The target is the abasic site processing protein from Planctomycetes bacterium Poly30.

Target sequence: MCGRYALTVEPDVLTALFALKALTEYDRRYNLAPSQEAPVIVRDGASEEHVARTMRWGLVPSWSKDSKIAYKTINARSETAAVKPSFRSAFKRRRCLVPASWFYEWKRDGKEKIPYRIRRVDGDPLAFAGLWEEWNGSGTEAARTTFTILTTSASDDLADLHDRMPCIVERPDFDRWLTPEIEDEEATARLLGPAPAGTLVTDRVSTRVNNVRNEGPELLTPDTMF

Starting minibinder sequence: HHHHHDDEDDEEDFDILDELFLEAAKEMKATYREFKASGGGGNPEEVFKKFDKIYEKGYKKAKKKIKSKDLAERFKIELQEYVKEMKELVAQ

The two are predicted to dock like this:
Amino acid sequence: MCGRYALTVEPDVLTALFALKALTEYDRRYNLAPSQEAPVIVRDGASEEHVARTMRWGLVPSWSKDSKIAYKTINARSETAAVKPSFRSAFKRRRCLVPASWFYEWKRDGKEKIPYRIRRVDGDPLAFAGLWEEWNGSGTEAARTTFTILTTSASDDLADLHDRMPCIVERPDFDRWLTPEIEDEEATARLLGPAPAGTLVTDRVSTRVNNVRNEGPELLTPDTMF
Amino acid sequence: HHHHHDDEDDEEDFDILDELFLEAAKEMKATYREFKASGGGGNPEEVFKKFDKIYEKGYKKAKKKIKSKDLAERFKIELQEYVKEMKELVAQ
């Protein structure tokens, strides 16, 4: 499960990377967690331009009576999302890219879970394939726009960390992914497969990242070895 | 330290529905591939009837296996829409 990431790059970096028409404001975050809001990139249907929107992590299907499903919908398995009731409409019609500087995973070592960040070797930001949805709210909850991150099998770069990874979309494929009228299942599967070996590198980080309330660059400094 | 909040009945129902939907979708796609392999010369109405039977089987299983009436109703709606999409593919 991909359940934590960071977005620390400045807005003008995102603007250039995603060819956004307007500067997008957001806080730098070292520790983005489920239920929190983050910027995502969509293709605007009217202008056909890429735009940034703020959405909440944990997709709530438009037909849901409340937001409780969101804890199960922070990820969607790319292998089956097109035919799962919670995701199939968004897979056809409401795709997004989720920008990230890196993501976190925990390596099991007996009873301990050791946190690592996973980042691109080339230092550029990541773009996760995502899905989004508008939920009209309920009698007790306001309407909101939400997203999920698509996952795939882990590449060899992560083999001893975890068996899943977010689907990473490469820059030449951003527009193709964001354009929902493309219906070729095989071409879509190639966009959503594991990143090629050699794309990603891992670094051990502080266990302080485990507490979602912790933020800042000190999270990247590993704990002292015992 | 891995923490999941277990909502025992709803979580099981979601997993059962996912499996049942995948089964139905697989059967409908296989039926569609057979139609396309015949060069589209088969009778579309026979293909539509096969889709409807797959739908009815899947919905029957969902009603029998899951506890939530609301989730069973949502499954029905979603699978009906999938049948409509598959029929549109046959009609192209």

Every structure and binding outcome here comes from a model, and none has been measured.

## Round 1: Glu11 and Tyr82

The binder's Glu11, in its first helix, rests against target Lys72. Its Tyr82, in the third helix, lies on target Val83 and Arg88. How does swapping Glu11 to Tyr and Tyr82 to Gln rank against the reference, the best design so far?

Below it in predicted binding. The model cannot place the variant reliably. Losing either an acid near lysine or a ring over valine could be responsible.

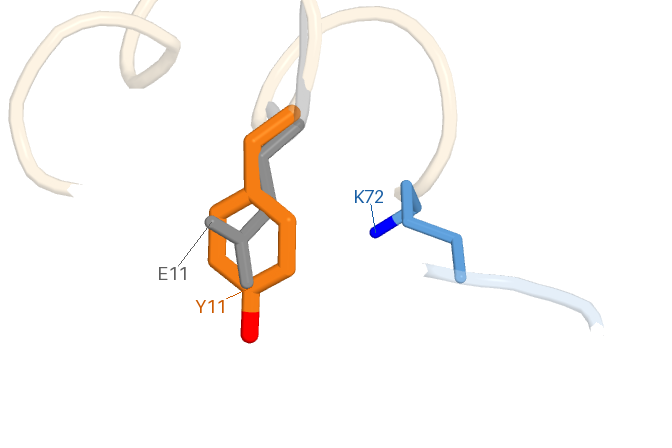
Glu11 to Tyr near target Lys72, overlaid on the earlier complex, with the old side chain gray, the new one orange and target residues blue. Each close-up shows one of several predicted models, with close polar atoms joined by dashes; the text follows the consensus of the predictions, so the two can differ.

## Round 2: Phe21 and Glu81

Binder Phe21, in the first helix, covers target Val83, Pro85 and Arg88, while Glu81, in the third, grazes Arg88. Does swapping both to Gln improve recognition?

No, predicted recognition worsens, and no dependable binding position emerges. Glutamine probably replaces a nonpolar ring poorly, though the lost charge may also matter.

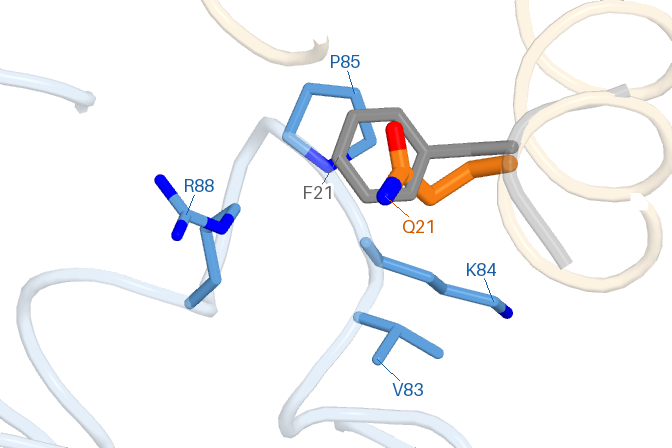
Phe21 to Gln, overlaid on the earlier complex, with target Val83, Lys84, Pro85 and Arg88.

## Round 3: Phe14 and Gln92

Binder Phe14, in the first helix, contacts target Ile69 and Lys72. Gln92, at the chain's end, has no lasting partner. What do Phe14 to Tyr and Gln92 to Arg do to binding?

They strengthen predicted binding greatly, and both enter the reference. The binder repositions, with Tyr14 against target Trp63 and Ile69 and Arg92 brushing Glu183. Packing against tryptophan is a plausible gain, but neither swap can take the credit alone.

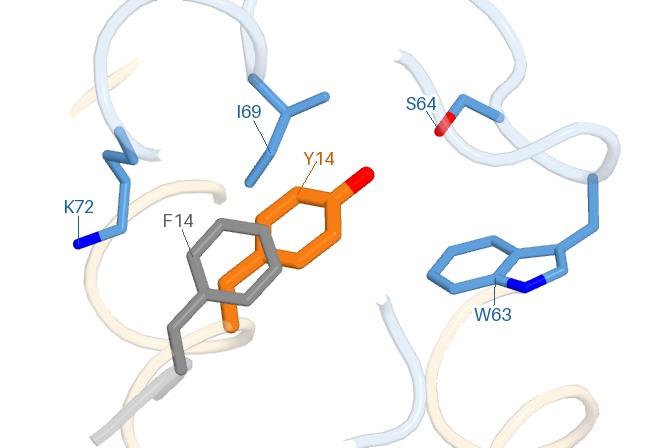
Phe14 to Tyr, with target Trp63, Ser64, Ile69 and Lys72.

## Round 4: Glu81

Binder Glu81 only skims target Arg88. Is Glu81 to Arg worth synthesizing for tighter binding?

No, it is predicted to bind far worse. The binder moves, and Arg81 still skims Arg88. Even with so little contact, putting one positive charge beside another probably hurts.

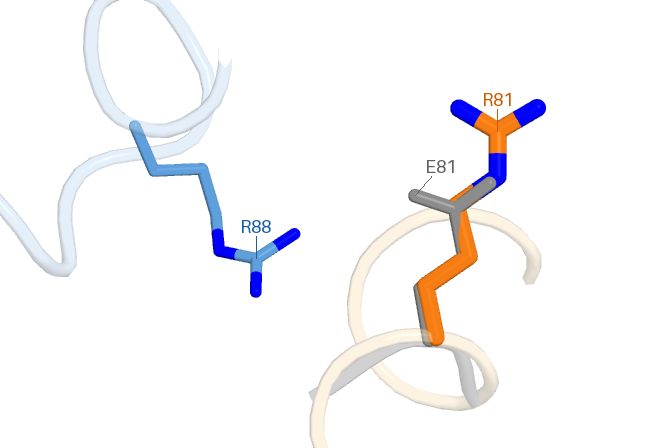
Glu81 to Arg beside target Arg88.

## Round 5: Phe35

Binder Phe35, in the first helix, makes no lasting target contact. Where does Phe35 to Gln land relative to the reference?

On par in predicted binding, so the reference stays. Gln35 also lies off the interface. A repositioning brings binder Asp10 near the like-charged target Asp66, at no evident cost.

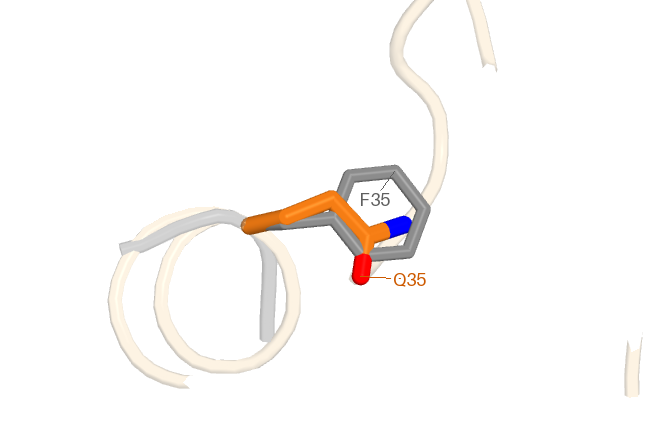
Phe35 to Gln, with no target residue close enough to draw.

## Round 6: Leu89

Binder Leu89, late in the third helix, has no regular target partner. How would you characterise the effect of Leu89 to Lys?

Neutral: predicted binding is about the same. The binder resettles, with Lys89 just reaching target Glu185 and binder Leu71 meeting target Trp63. The charge pairing is probably too glancing to help.

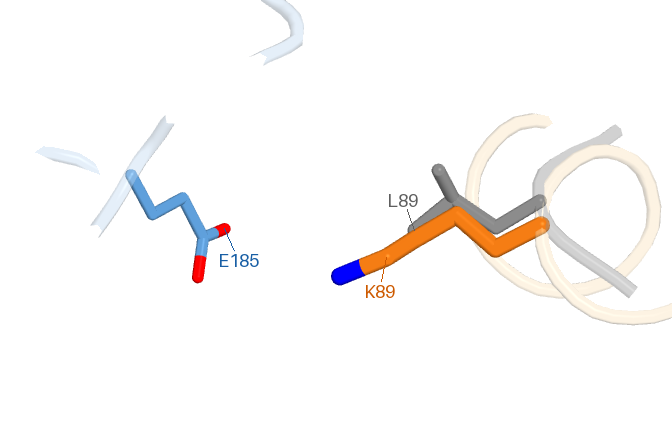
Leu89 to Lys near target Glu185.

## Round 7: Arg92

The binder's terminal Arg92 brushes target Glu183. How should Arg92 to Lys rank?

Level with the reference, the model predicts. Lys92 loses that contact, and binder Leu71 meets target Trp63 as the binder moves. Arginine itself seems dispensable here.

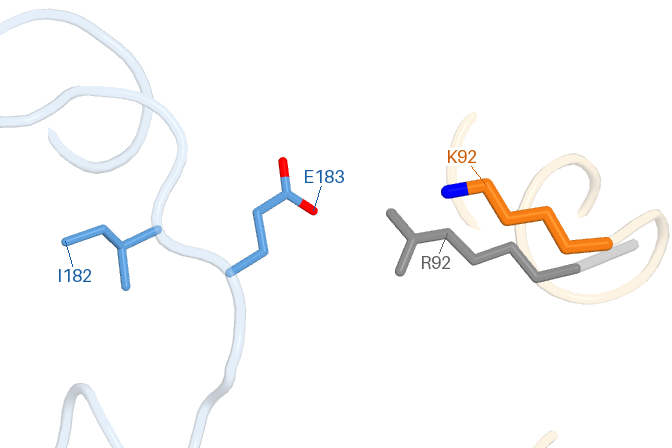
Arg92 to Lys, with target Ile182 and Glu183.

## Round 8: Tyr14 and Lys29

In the binder's first helix, Tyr14 sits against target Trp63 and Ile69, and Lys29 grazes Val83. Do Tyr14 to Phe and Lys29 to Arg improve recognition?

No, predicted recognition worsens. Phe14 only brushes target Lys72 and Arg77, and Arg29 finds no lasting partner. The lost aromatic packing is the likelier cause, though the paired swaps leave this uncertain.

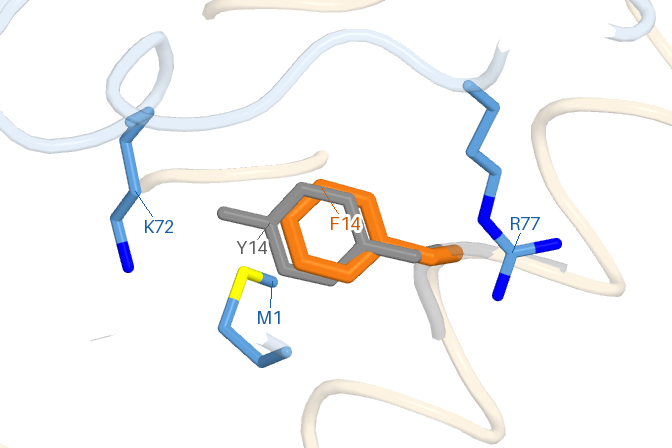
Tyr14 to Phe, with the old binder overlaid on the new complex and target Met1, Lys72 and Arg77 drawn.

## Round 9: Ala25

Binder Ala25, a turn beyond Phe21, rests on target Val83. What does Ala25 to Met do to binding?

It sharply weakens predicted binding, leaving no trustworthy placement. The helix probably runs so close to Val83 that methionine has no room.

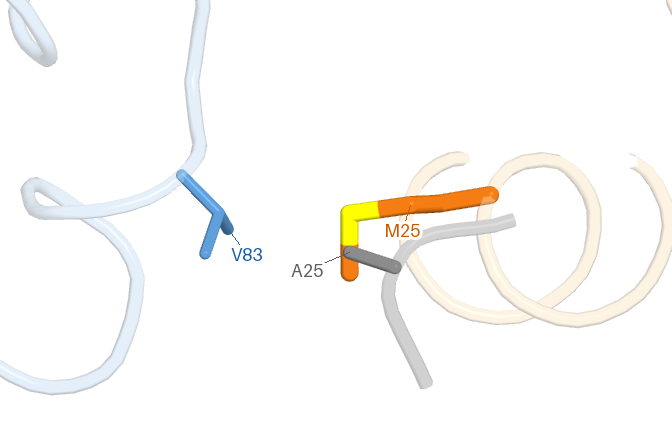
Ala25 to Met beside target Val83.

## Round 10: Tyr82 and Glu85

In the binder's third helix, Tyr82 covers target Val83 and Arg88, and Glu85 forms salt bridges with target Arg88 and Lys92. Is a variant with Tyr82 to His and Glu85 to Gly worth making?

No, it is expected to bind far worse, and the model cannot settle on a complex. Histidine offers less nonpolar surface, while glycine removes the charge and tends to loosen helices. Either could contribute.

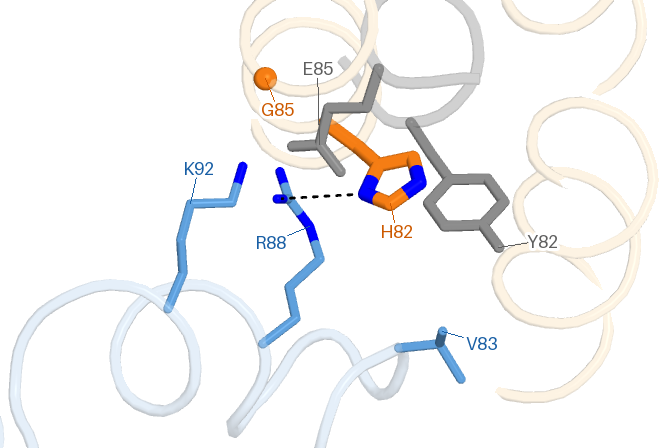
Tyr82 to His and Glu85 to Gly, with target Val83, Arg88 and Lys92.

## Round 11: Phe21

Binder Phe21 spans target Val83, Pro85 and Arg88. Where does Phe21 to Leu land?

Far below the reference in predicted binding, with no reliable placement. Leucine is also hydrophobic, so the patch seems to need the ring's breadth, perhaps to stack against proline and arginine.

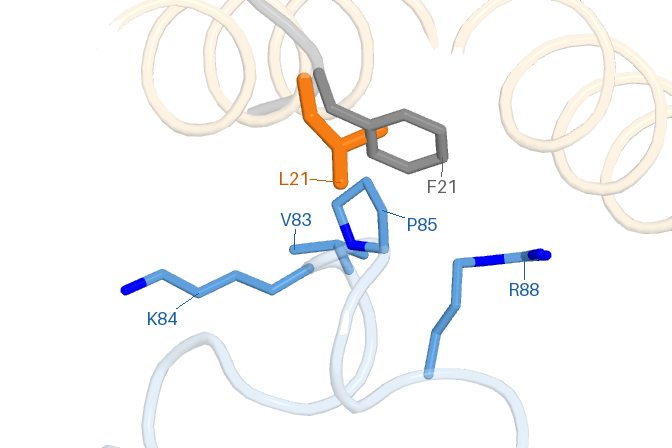
Phe21 to Leu, overlaid on the earlier complex, with target Val83, Lys84, Pro85 and Arg88.

## Round 12: His4

His4, in the binder's opening loop, has no consistent target contact. What is the effect of His4 to Asn?

Neutral: predicted binding hardly changes. Asn4 finds no stable partner either, which suggests this position contributes little.

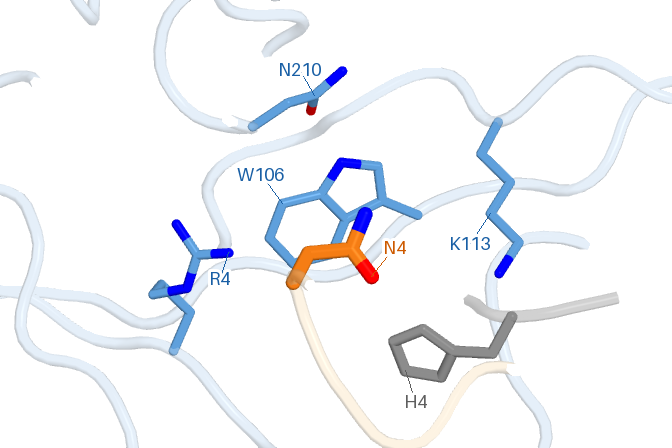
His4 to Asn, with the old binder overlaid on the new complex and target Arg4, Trp106, Lys113 and Asn210 drawn.

## Round 13: Asp7 and Glu85

Binder Asp7, in the opening loop, forms a salt bridge with target Lys68, and binder Glu85 pairs with target Arg88 and Lys92. How should Asp7 to Glu with Glu85 to Leu rank?

Far below the reference in predicted binding. The binder moves, placing Glu7 against target Met1, Leu85 against Arg88 and Leu71 against Lys72. Nonpolar contact apparently cannot replace the salt bridges lost at the two swapped positions.

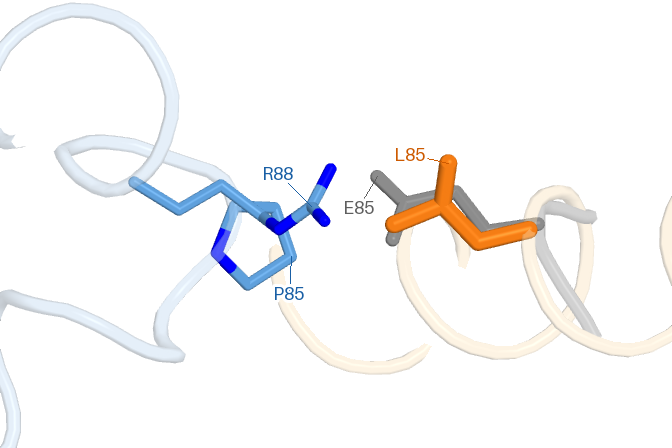
Glu85 to Leu, with the old binder overlaid on the new complex and target Pro85 and Arg88 drawn.

## Round 14: Leu17

Binder Leu17, between Tyr14 and Phe21 on the first helix, contacts target Pro85. Does Leu17 to Met improve recognition?

Yes, predicted recognition improves greatly, and Met17 joins the reference. The binder adjusts, and methionine touches both Pro85 and Trp63. Its longer, flexible chain probably links these two nonpolar surfaces, and sulfur sits well against aromatic rings.

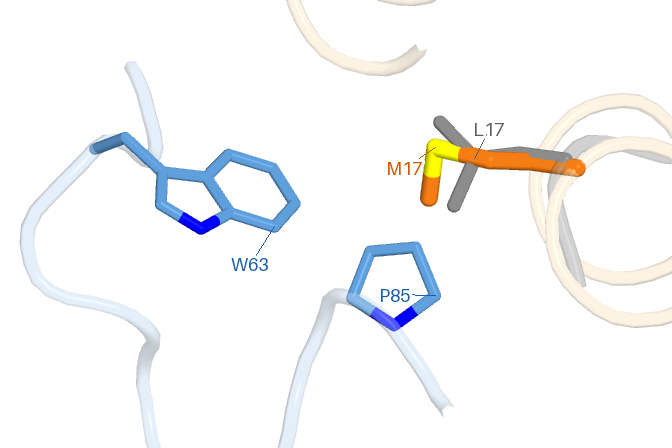
Leu17 to Met, with target Trp63 and Pro85.

## Round 15: Phe21 and Glu78

Binder Phe21 covers target Val83, Pro85 and Arg88. Glu78, in the third helix, touches Pro85 and forms a salt bridge with Arg88. What does swapping both to Leu do to binding?

It greatly weakens predicted binding. Leu21 keeps Val83 and Pro85, and Leu78 keeps Pro85, but both lose Arg88. Binder Leu22 gains target Val83 and Lys84, while binder Glu11 leaves Tyr71 and Tyr82 leaves Val83. Releasing Arg88 is a plausible cause, but Leu21 was costly alone, so Glu78's share is unclear.

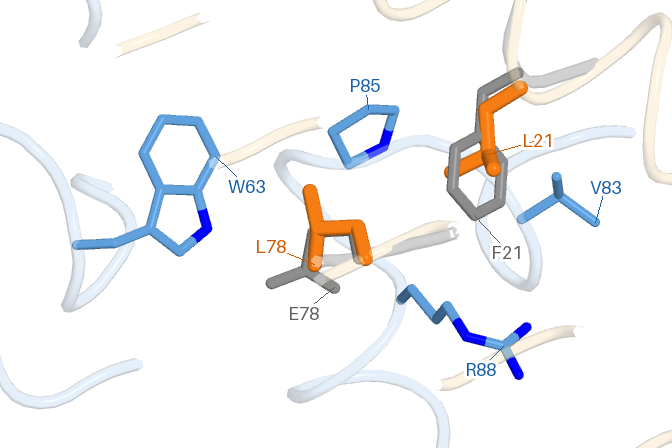
Phe21 to Leu and Glu78 to Leu, with target Trp63, Val83, Pro85 and Arg88.

## Round 16: Leu22

Binder Leu22, in the first helix, leans on target Thr80. Is Leu22 to Val worth synthesizing?

Probably not, as predicted binding looks unchanged. Val22 touches target Thr80 and Lys84, and binder Arg92 gains a salt bridge with target Glu183. Either nonpolar side chain seems adequate.

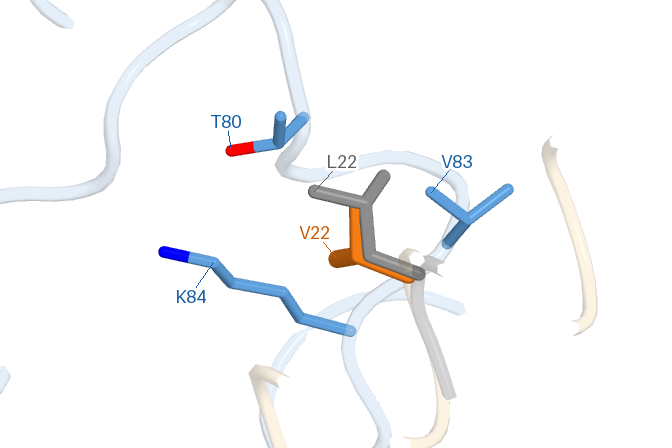
Leu22 to Val, with target Thr80, Val83 and Lys84.

## Round 17: Gly42

Binder Gly42 lies in a loop with no lasting target contact. Where does Gly42 to Ile land?

On par with the reference in predicted binding. Ile42 also stays clear of the target, and binder Glu11 loses its packing against target Tyr71 without apparent penalty.

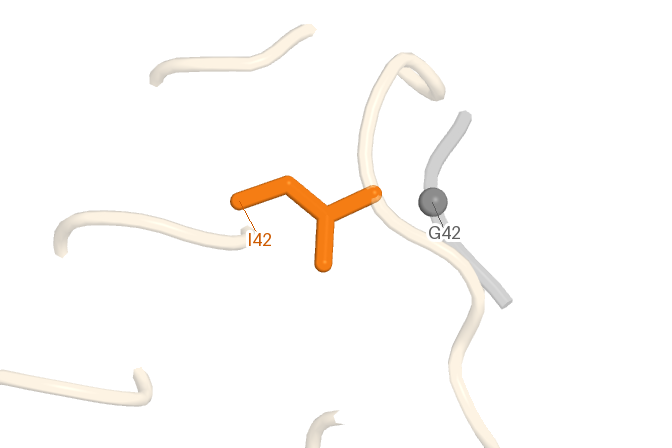
Gly42 to Ile, with no target residue close enough to draw.

## What the predictions favor

The best design comes from round 14 and carries Phe14 to Tyr, Leu17 to Met and Gln92 to Arg. Its interface is confidently modelled, and it is predicted to bind far better than the starting design.

Final sequence: HHHHHDDEDDEEDYDIMDELFLEAAKEMKATYREFKASGGGGNPEEVFKKFDKIYEKGYKKAKKKIKSKDLAERFKIELQEYVKEMKELVAR

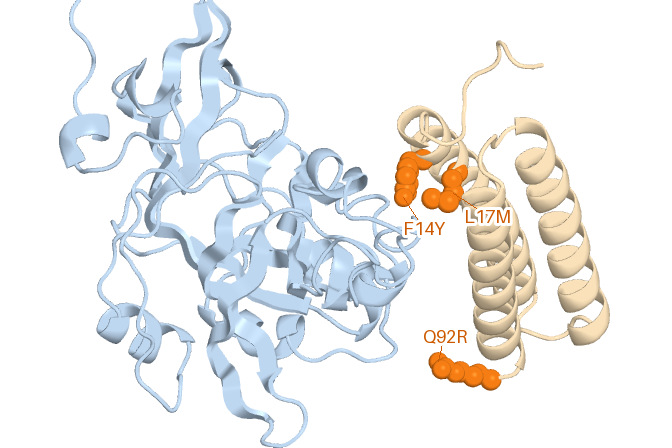
The final complex, with the target pale blue, the binder pale orange and the side chains that differ from the start as orange spheres.

The predictions favor a first helix that fits the target's nonpolar surfaces closely: an aromatic Phe21 over Val83, Pro85 and Arg88, a small Ala25 against Val83, and a flexible Met17 joining Trp63 to Pro85. Tyr14 against Trp63 and Ile69 also appears useful, though it is never swapped alone.

Acidic binder residues meet the surrounding positive charges. Glu78 and Glu85 pair with target Arg88, Glu85 also with Lys92, Asp15 with Lys72, and Asp70 with Lys65. Binder Tyr82 adds a ring over Val83 and Arg88. None of these is tested singly, so their individual worth remains uncertain.

Binder positions 4, 22, 35, 42, 89 and 92 tolerate the swaps tried. The predictions argue against losing the ring at 21, adding bulk at 25, placing a positive charge at 81 and, less certainly, removing Tyr82 or the acids around target Arg88.